Our target is an ASCH domain-containing protein from an unclassified Leptolyngbya.

Target sequence: MKIITLHQPWASLIALGLKGYETRHWSTDYRGELLIHAAKTKATVETMAVFWNALVLAGVDRNQFLAFDSSDKAGRDVHPLHPQHTYGQIIAASNLTGCLKMTDRLIQEQTELERSVGFWEVGRFALRLDDVRPLPSPIPFKSRQGKLLDASGEIIGQLGRTV

Starting minibinder sequence: RVLGLEFESFEEMERTVRRLAERLARRMARAWRRLMAMPRTPEVEAALDAVDQAEPDALDDGEDDD

The two are predicted to dock like this:
């Protein structure tokens, strides 16, 4: 079982089901359970624009959009997958089912939404994430250097308690 | 409200977030193309990792470079 680290807002976008591929310049032969870890790096105004634009492209209504608006709410009243609640935590589980080298054809097949929440250029790689499941209780995790990290037995045990 | 900014309308907000997201995508594409033209050194590999994550220091500062 492996862990992948993403900066926000992309980790939350995966957990919300708005991003089906993680896009990287590297490939992997790993297939199987993949835990989604949100880095501690704070999202910026510019990166949060990706999050808000993704909600627009997904066609959410005003009430769904306002569920993420933190300007007039206490932090606990904002949607639990808003990036502000997720820094430094494993927030979702998934199944890594493919690693595709990007071609013009593959890029053209993606929705506008999918292209907007990833970095799609020929020669990069798309990691296909299936069966994405937000964790009911996010797990604090201290990241290390590496592209994919091994999940400890303690983390695996915590997942068994949250299922 | 959104982005820590107040907007006159939802339509204004939609246009603004689209513009900002598209600008970020262009910065990432420029950085990618520049790095891919370079020999693959440990420094270039680390920069590619940073571009994967849209890290500001790895992207061009919004100005064109050579």
């Amino acid at each position: 079982m492996k862990i992948i680290t993403l900066h926000q807002p992309w980790a939350s976008l995966i957990a919300l089901g708005l991003k089906g591929y993680e896009t990287r310049h590297w490939s992997t032969d790993y297939r199987g359970e993949l835990l989604i870890h949100a880095a501690k790096t704070k999202a910026t105004v510019e990166t949060m624009a990706v999050f808000w634009n993704a909600l627009v492209l997904a066609g959410v209504d005003r009430n769904q959009f306002l569920a993420f608006d933190s300007s007039d709410k206490a932090g606990r009243d904002v949607h639990p997958l808003h990036p502000q609640h997720t820094y430094g935590q494993i927030i979702a589980a998934s199944n890594l089912t493919g690693c595709l080298k990007m071609t013009d054809r593959l890029i053209q097949e993606q929705t506008e939404l999918e292209r907007s929440v990833g970095f799609w250029e020929v020669g990069r790689f798309a990691l296909r994430l299936d069966d994405v499941r937000p964790l009911p209780s996010p797990i604090p995790f201290k990241s290390r250097q590496g592209k994919l990290l091994d999940a400890s037995g303690e983390i695996i045990g915590q997942l068994g308690r949250t299922v | 409200r959104v982005l820590g900014l107040e907007f006159e309308s939802f339509e204004e907000m939609e246009r603004t977030v689209r513009r900002l997201a598209e600008r970020l995508a262009r910065r990432m594409a420029r950085a990618w193309r520049r790095l891919m033209a370079m020999p693959r050194t440990p420094e270039v590999e680390a920069a590619l990792d940073a571009v994967d994550q849209a890290e500001p220091d790895a992207l061009d500062d919004g100005e064109d470079d050579d």

Every structure and outcome here comes from a computer prediction, not from a lab measurement.

## Trial 1: Position 18

Here's my read on Arg18Tyr: probably no real difference in predicted affinity. On the binder's first helix, arginine only grazes the target's Asn53, and tyrosine just brushes Asn53 and Glu112. Neither seems to have much to hold. The binder also loses its packing against the target's Phe65, at no apparent net cost. We keep the starting design.

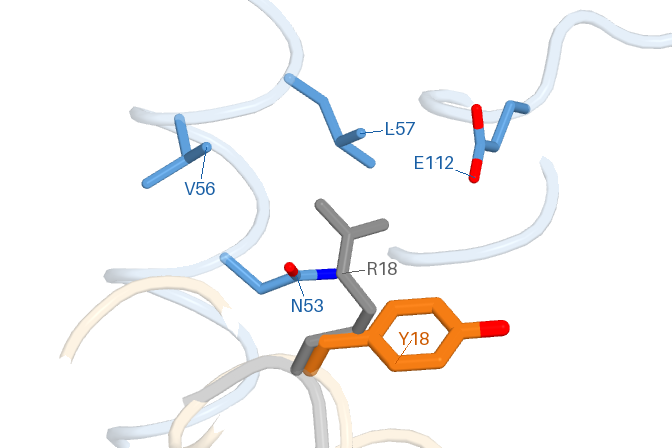
Arg18Tyr near the target's Asn53 and Glu112, with the old side chain gray, the new one orange and target residues blue. The close-ups each come from a single predicted structure, whose polar contacts are dashed; the discussion ignores those that don't recur across predictions.

## Trial 2: Positions 21 and 32

If you make Ala21Gly and Trp32Asp in this binder, predicted binding drops sharply. Both sit in the first helix. Ala21 rests against the target's Val50 and Asn53, while glycine hardly reaches the surface and tends to loosen helices. Trp32 lies across the target's His25, Phe119, Glu121 and Arg124. Aspartate keeps Phe119 and forms a salt bridge with Arg124, but covers much less. Either change could be responsible, and we take neither.

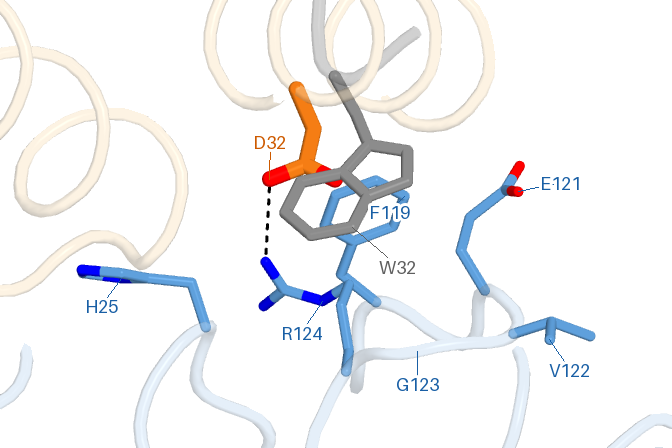
Trp32Asp beside the target's His25, Phe119, Glu121 and Arg124.

## Trial 3: Position 10

Now, when it comes to Phe10Pro, predicted binding gets better. Phenylalanine packs against the target's Phe65, whereas proline has no lasting target contact. The binder's Met13 also trades the target's Phe65 for Arg62. The contacts don't readily explain a gain, though proline often suits the start of a helix, which is where it sits. This becomes the best design so far.

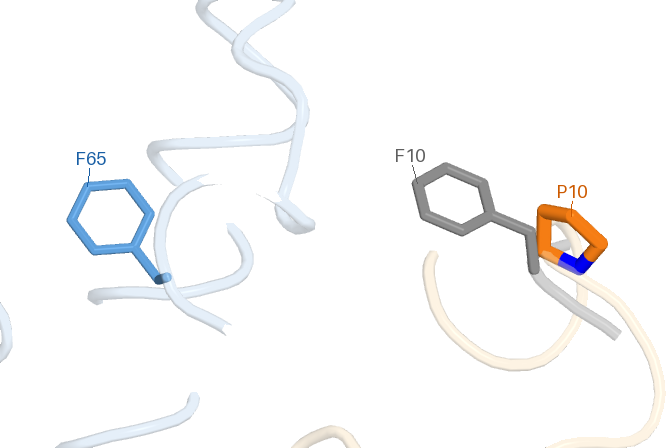
Phe10Pro with the target's Phe65.

## Trial 4: Positions 24 and 45

The verdict on Leu24Val with Glu45Asn is reduced predicted binding. Leu24, in the first helix, nestles against the target's Trp10 and Thr47; the shorter valine meets Glu46 and Val50 instead. On the second helix, Glu45 hydrogen-bonds to the target's His25, which asparagine scarcely reaches. The binder's Asp52 and Gln53 lose hydrogen bonds too. Both shortenings could hurt, and we drop the pair.

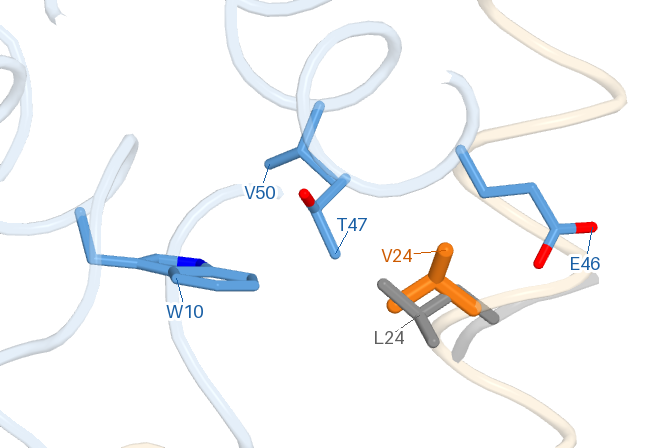
Leu24Val among the target's Trp10, Glu46, Thr47 and Val50.

## Trial 5: Position 32

My read on Trp32Tyr is that predicted affinity hardly moves. Tyrosine gives up the target's His25 but still lies against Phe119, Glu121 and Arg124, and the binder's Arg33 now packs against Glu121. A smaller aromatic ring apparently covers enough of this patch. With nothing gained, we keep tryptophan.

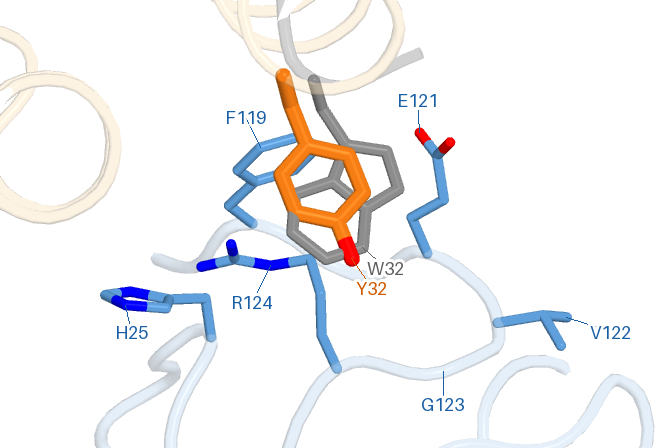
Trp32Tyr against the target's His25, Phe119, Glu121 and Arg124.

## Trial 6: Positions 18 and 24

Make Arg18Ile and Leu24Ile, and predicted binding goes down. Position 18 skims the target's Asn53 either way. Isoleucine at 24, like valine earlier, leaves the target's Trp10 and Thr47 for Glu46. Both residues branch close to the backbone, so I suspect leucine's shape matters, although neither is tried alone. We discard both changes.

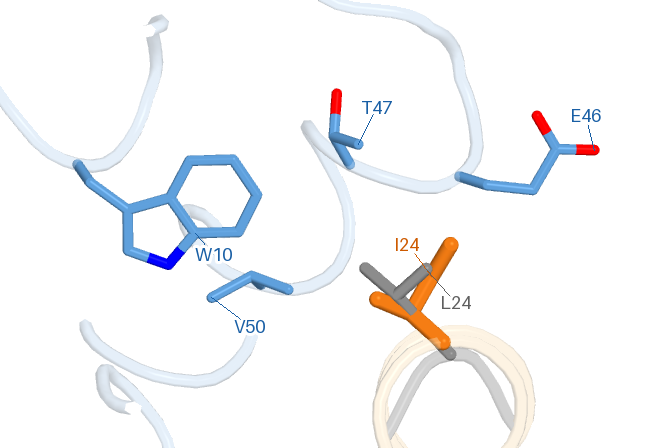
Leu24Ile with the target's Trp10, Glu46 and Thr47.

## Trial 7: Positions 3 and 48

When it comes to Leu3Ala with Leu48Ile, modelled binding gets worse. Leu3, in the binder's opening loop, lies on a hydrophobic patch formed by the target's Val45, Met48 and Trp52; alanine only brushes Trp52 and Asp69. Position 48, on the second helix, touches the target's His25 with either side chain. The lost packing is the visible difference, but isoleucine also suits helices less well. Neither change stays.

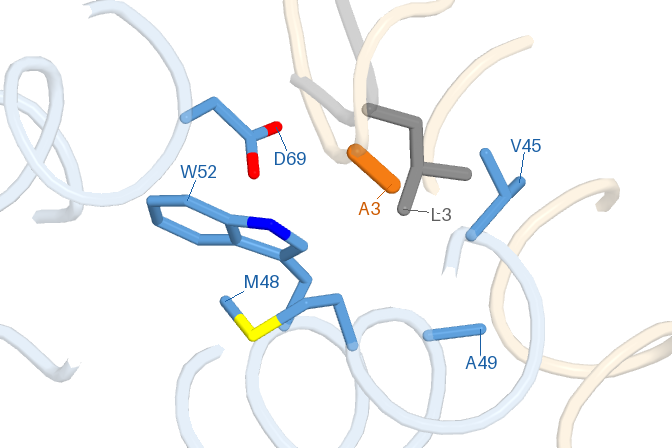
Leu3Ala near the target's Val45, Met48 and Trp52.

## Trial 8: Position 17

The verdict on Val17Ala is essentially unchanged predicted binding. From the first helix, valine contacts the target's Ala49, Trp52 and Asn53, and alanine holds on to the last two. The binder's Leu3 also slips off the target's Met48. A small nonpolar side chain seems sufficient at 17, but it brings no advantage, so valine remains.

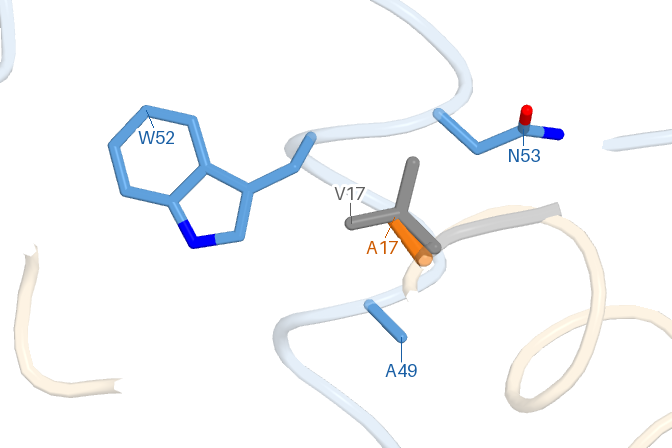
Val17Ala facing the target's Ala49, Trp52 and Asn53.

## Trial 9: Positions 3 and 53

Here's my read on Leu3Ala with Gln53Met: probably no real shift in computed affinity. Alanine again abandons the hydrophobic patch. Gln53, on the binder's second helix, hydrogen-bonds to the backbone of the target's Thr5 and His7. Methionine instead packs along Thr5, Leu6 and His7, with its own backbone bonding to His7. Either that offsets losing Leu3, or Leu3 matters less than the previous pairing suggests. We carry neither forward.

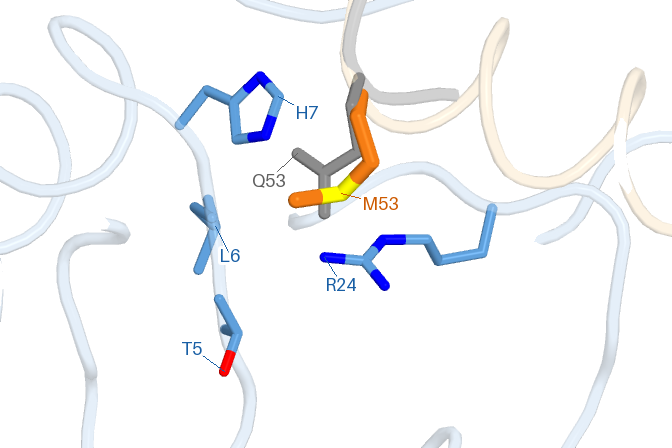
Gln53Met alongside the target's Thr5, Leu6 and His7.

## Trial 10: Positions 25 and 54

If you make Ala25Tyr and Ala54Gly, predicted binding goes up. Ala25, in the first helix, has no steady partner. Tyrosine reaches the target's Val50, Ser116, Gly118 and Phe119, and hydrogen-bonds to Trp10 and the backbone of Ser116 and Gly118. A ring with a polar tip suits such a mixed pocket.

Just past the second helix, glycine at 54 loosens alanine's contact with the target's Trp10. Tyrosine looks the likelier contributor, but the changes come together, and both enter the best design so far.

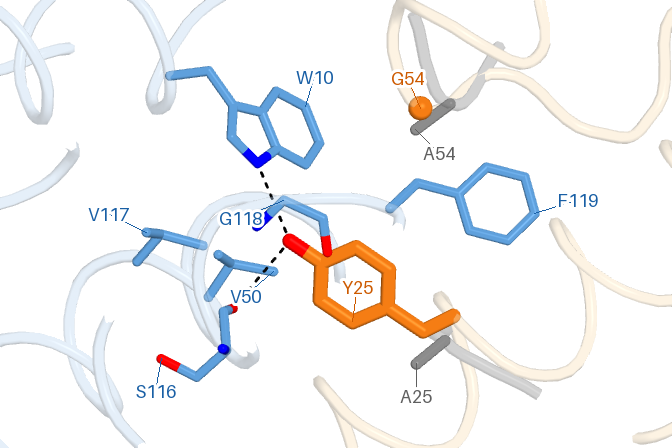
Ala25Tyr and Ala54Gly with the target's Trp10, Val50, Ser116, Gly118 and Phe119.

## Trial 11: Positions 25 and 28

Now, with Tyr25Arg and Met28Phe, predicted binding gets worse. Arginine keeps none of tyrosine's packing or hydrogen bonds. A turn along the helix, Met28 rests on the target's Phe119, while phenylalanine goes to Trp10 instead. The binder's Val51 loses that same Phe119. Weaker coverage of this region is a plausible cause, though we can't divide the blame. Tyr25 and Met28 stay.

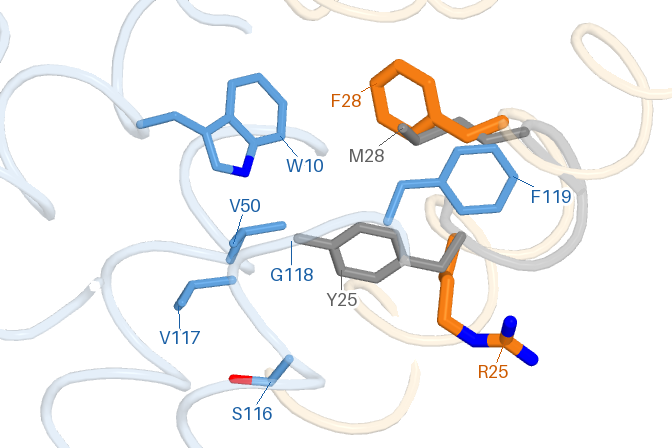
Tyr25Arg and Met28Phe around the target's Trp10, Ser116, Gly118 and Phe119.

## Trial 12: Position 10

The verdict on Pro10Phe, which restores the original residue, is weaker predicted binding. Proline has no regular target partner, and phenylalanine this time leans on the target's Arg62. So proline wins in both directions despite touching less, which hints at an effect on the binder's own shape. We keep it.

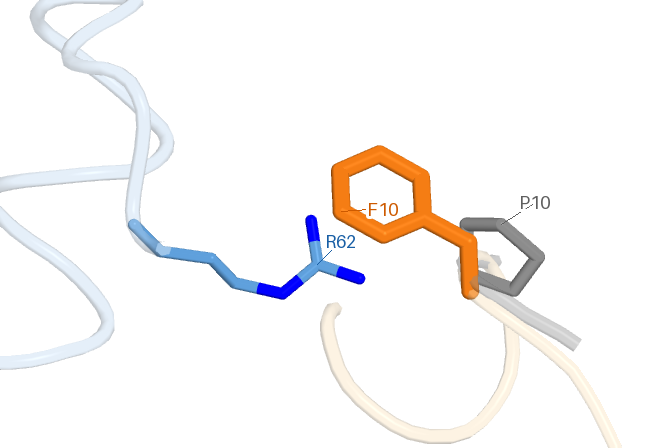
Pro10Phe next to the target's Arg62.

## Trial 13: Positions 2 and 55

My read on Val2Ile with Glu55Ile is about the same predicted affinity. In the opening loop, isoleucine retains valine's contact with the target's Trp52 and adds Arg62. In the loop after the second helix, Glu55 sits against the target's His7, which isoleucine only skims. These effects may cancel, or both may be minor. We adopt neither.

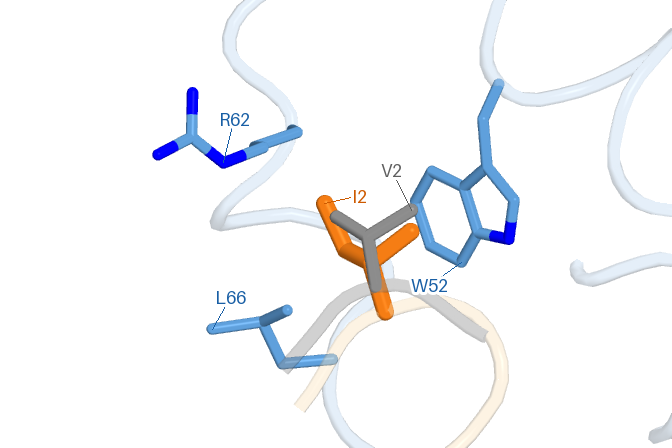
Val2Ile near the target's Trp52 and Arg62.

## Trial 14: Position 28

Make Met28Ala, and binding is predicted to go down. Both side chains touch the target's Phe119, and the binder's Trp32 even regains the target's His25, so the contacts alone don't explain it. Presumably methionine's long, flexible chain fills the space beside Phe119 more fully. Methionine stays.

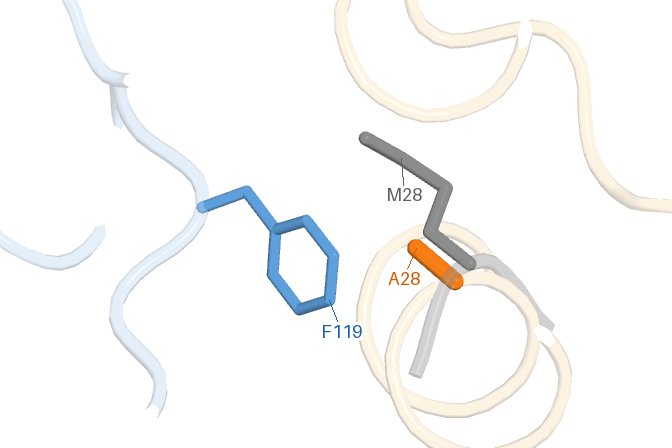
Met28Ala against the target's Phe119.

## Trial 15: Positions 1 and 18

When it comes to Arg1Met with Arg18Asn, predicted binding gets better. Before and after, the binder's first residue only grazes the target's Leu66, and position 18 only grazes Asn53. The contacts offer no explanation. Removing two positive charges might help, since Arg1 lies near the target's Arg62 in the starting design, but that's a guess. Both changes join the best design so far.

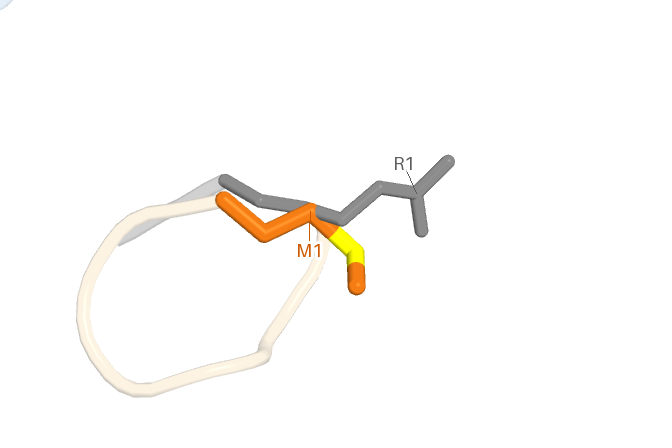
Arg1Met, with no target residue close enough to be drawn.

## Trial 16: Positions 18 and 32

The verdict on Asn18Arg with Trp32Tyr is little change in predicted binding. Arginine, like asparagine, just brushes the target's Asn53. Tyrosine again keeps the target's Phe119, Glu121 and Arg124 while letting go of His25. Since Trp32Tyr alone makes little difference earlier, position 18 probably matters little too, pointing tentatively to Met1 for the previous gain. We keep Asn18 and Trp32.

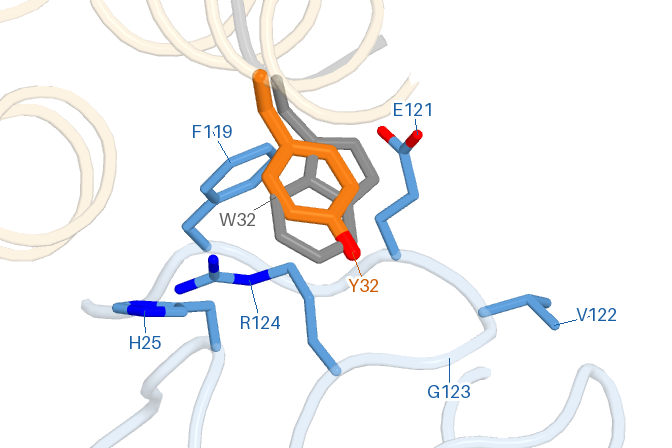
Trp32Tyr with the target's His25, Phe119, Glu121 and Arg124.

## What the target wants

The best design overall carries Arg1Met, Phe10Pro, Arg18Asn, Ala25Tyr and Ala54Gly. It is predicted to bind far better than the start, with a confidently modelled interface.

Final sequence: MVLGLEFESPEEMERTVNRLAERLYRRMARAWRRLMAMPRTPEVEAALDAVDQGEPDALDDGEDDD

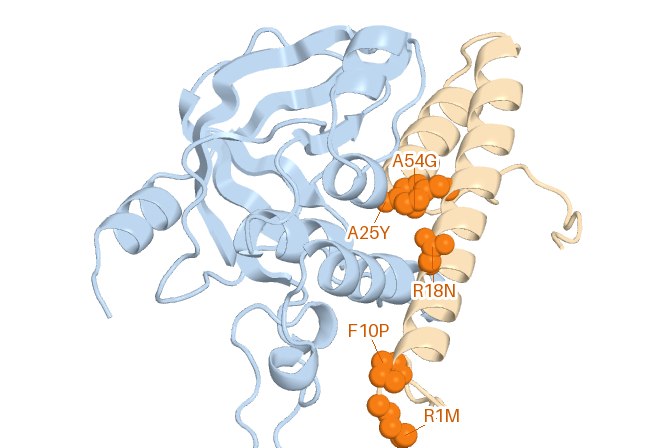
The final complex, with the target pale blue, the binder pale orange and side chains that differ from the start as orange spheres.

The predictions favor a binder whose first helix covers the target's Trp10 and Phe119. That means leucine at binder position 24, tyrosine at 25 for packing and hydrogen bonds, methionine at 28, and tryptophan or tyrosine at 32. Small nonpolar residues at 17 and 21, along with Val2 and Leu3, cover the target helix from Val45 to Asn53.

The binder's second helix supplies polar partners. Glu45 and Asp52 hydrogen-bond to the target's His25 and form salt bridges with its Lys147 and Arg124, respectively, while the binder's Gln53 bonds to the target's backbone. None of these is tested alone. At the edge, the predictions prefer proline to phenylalanine at binder position 10 and tolerate several residues at 18.

They argue against trimming Met28 to alanine. Less certainly, because these changes come in pairs, they also discourage valine or isoleucine at 24, arginine at 25, glycine at 21, aspartate at 32, phenylalanine at 28, asparagine at 45 and isoleucine at 48.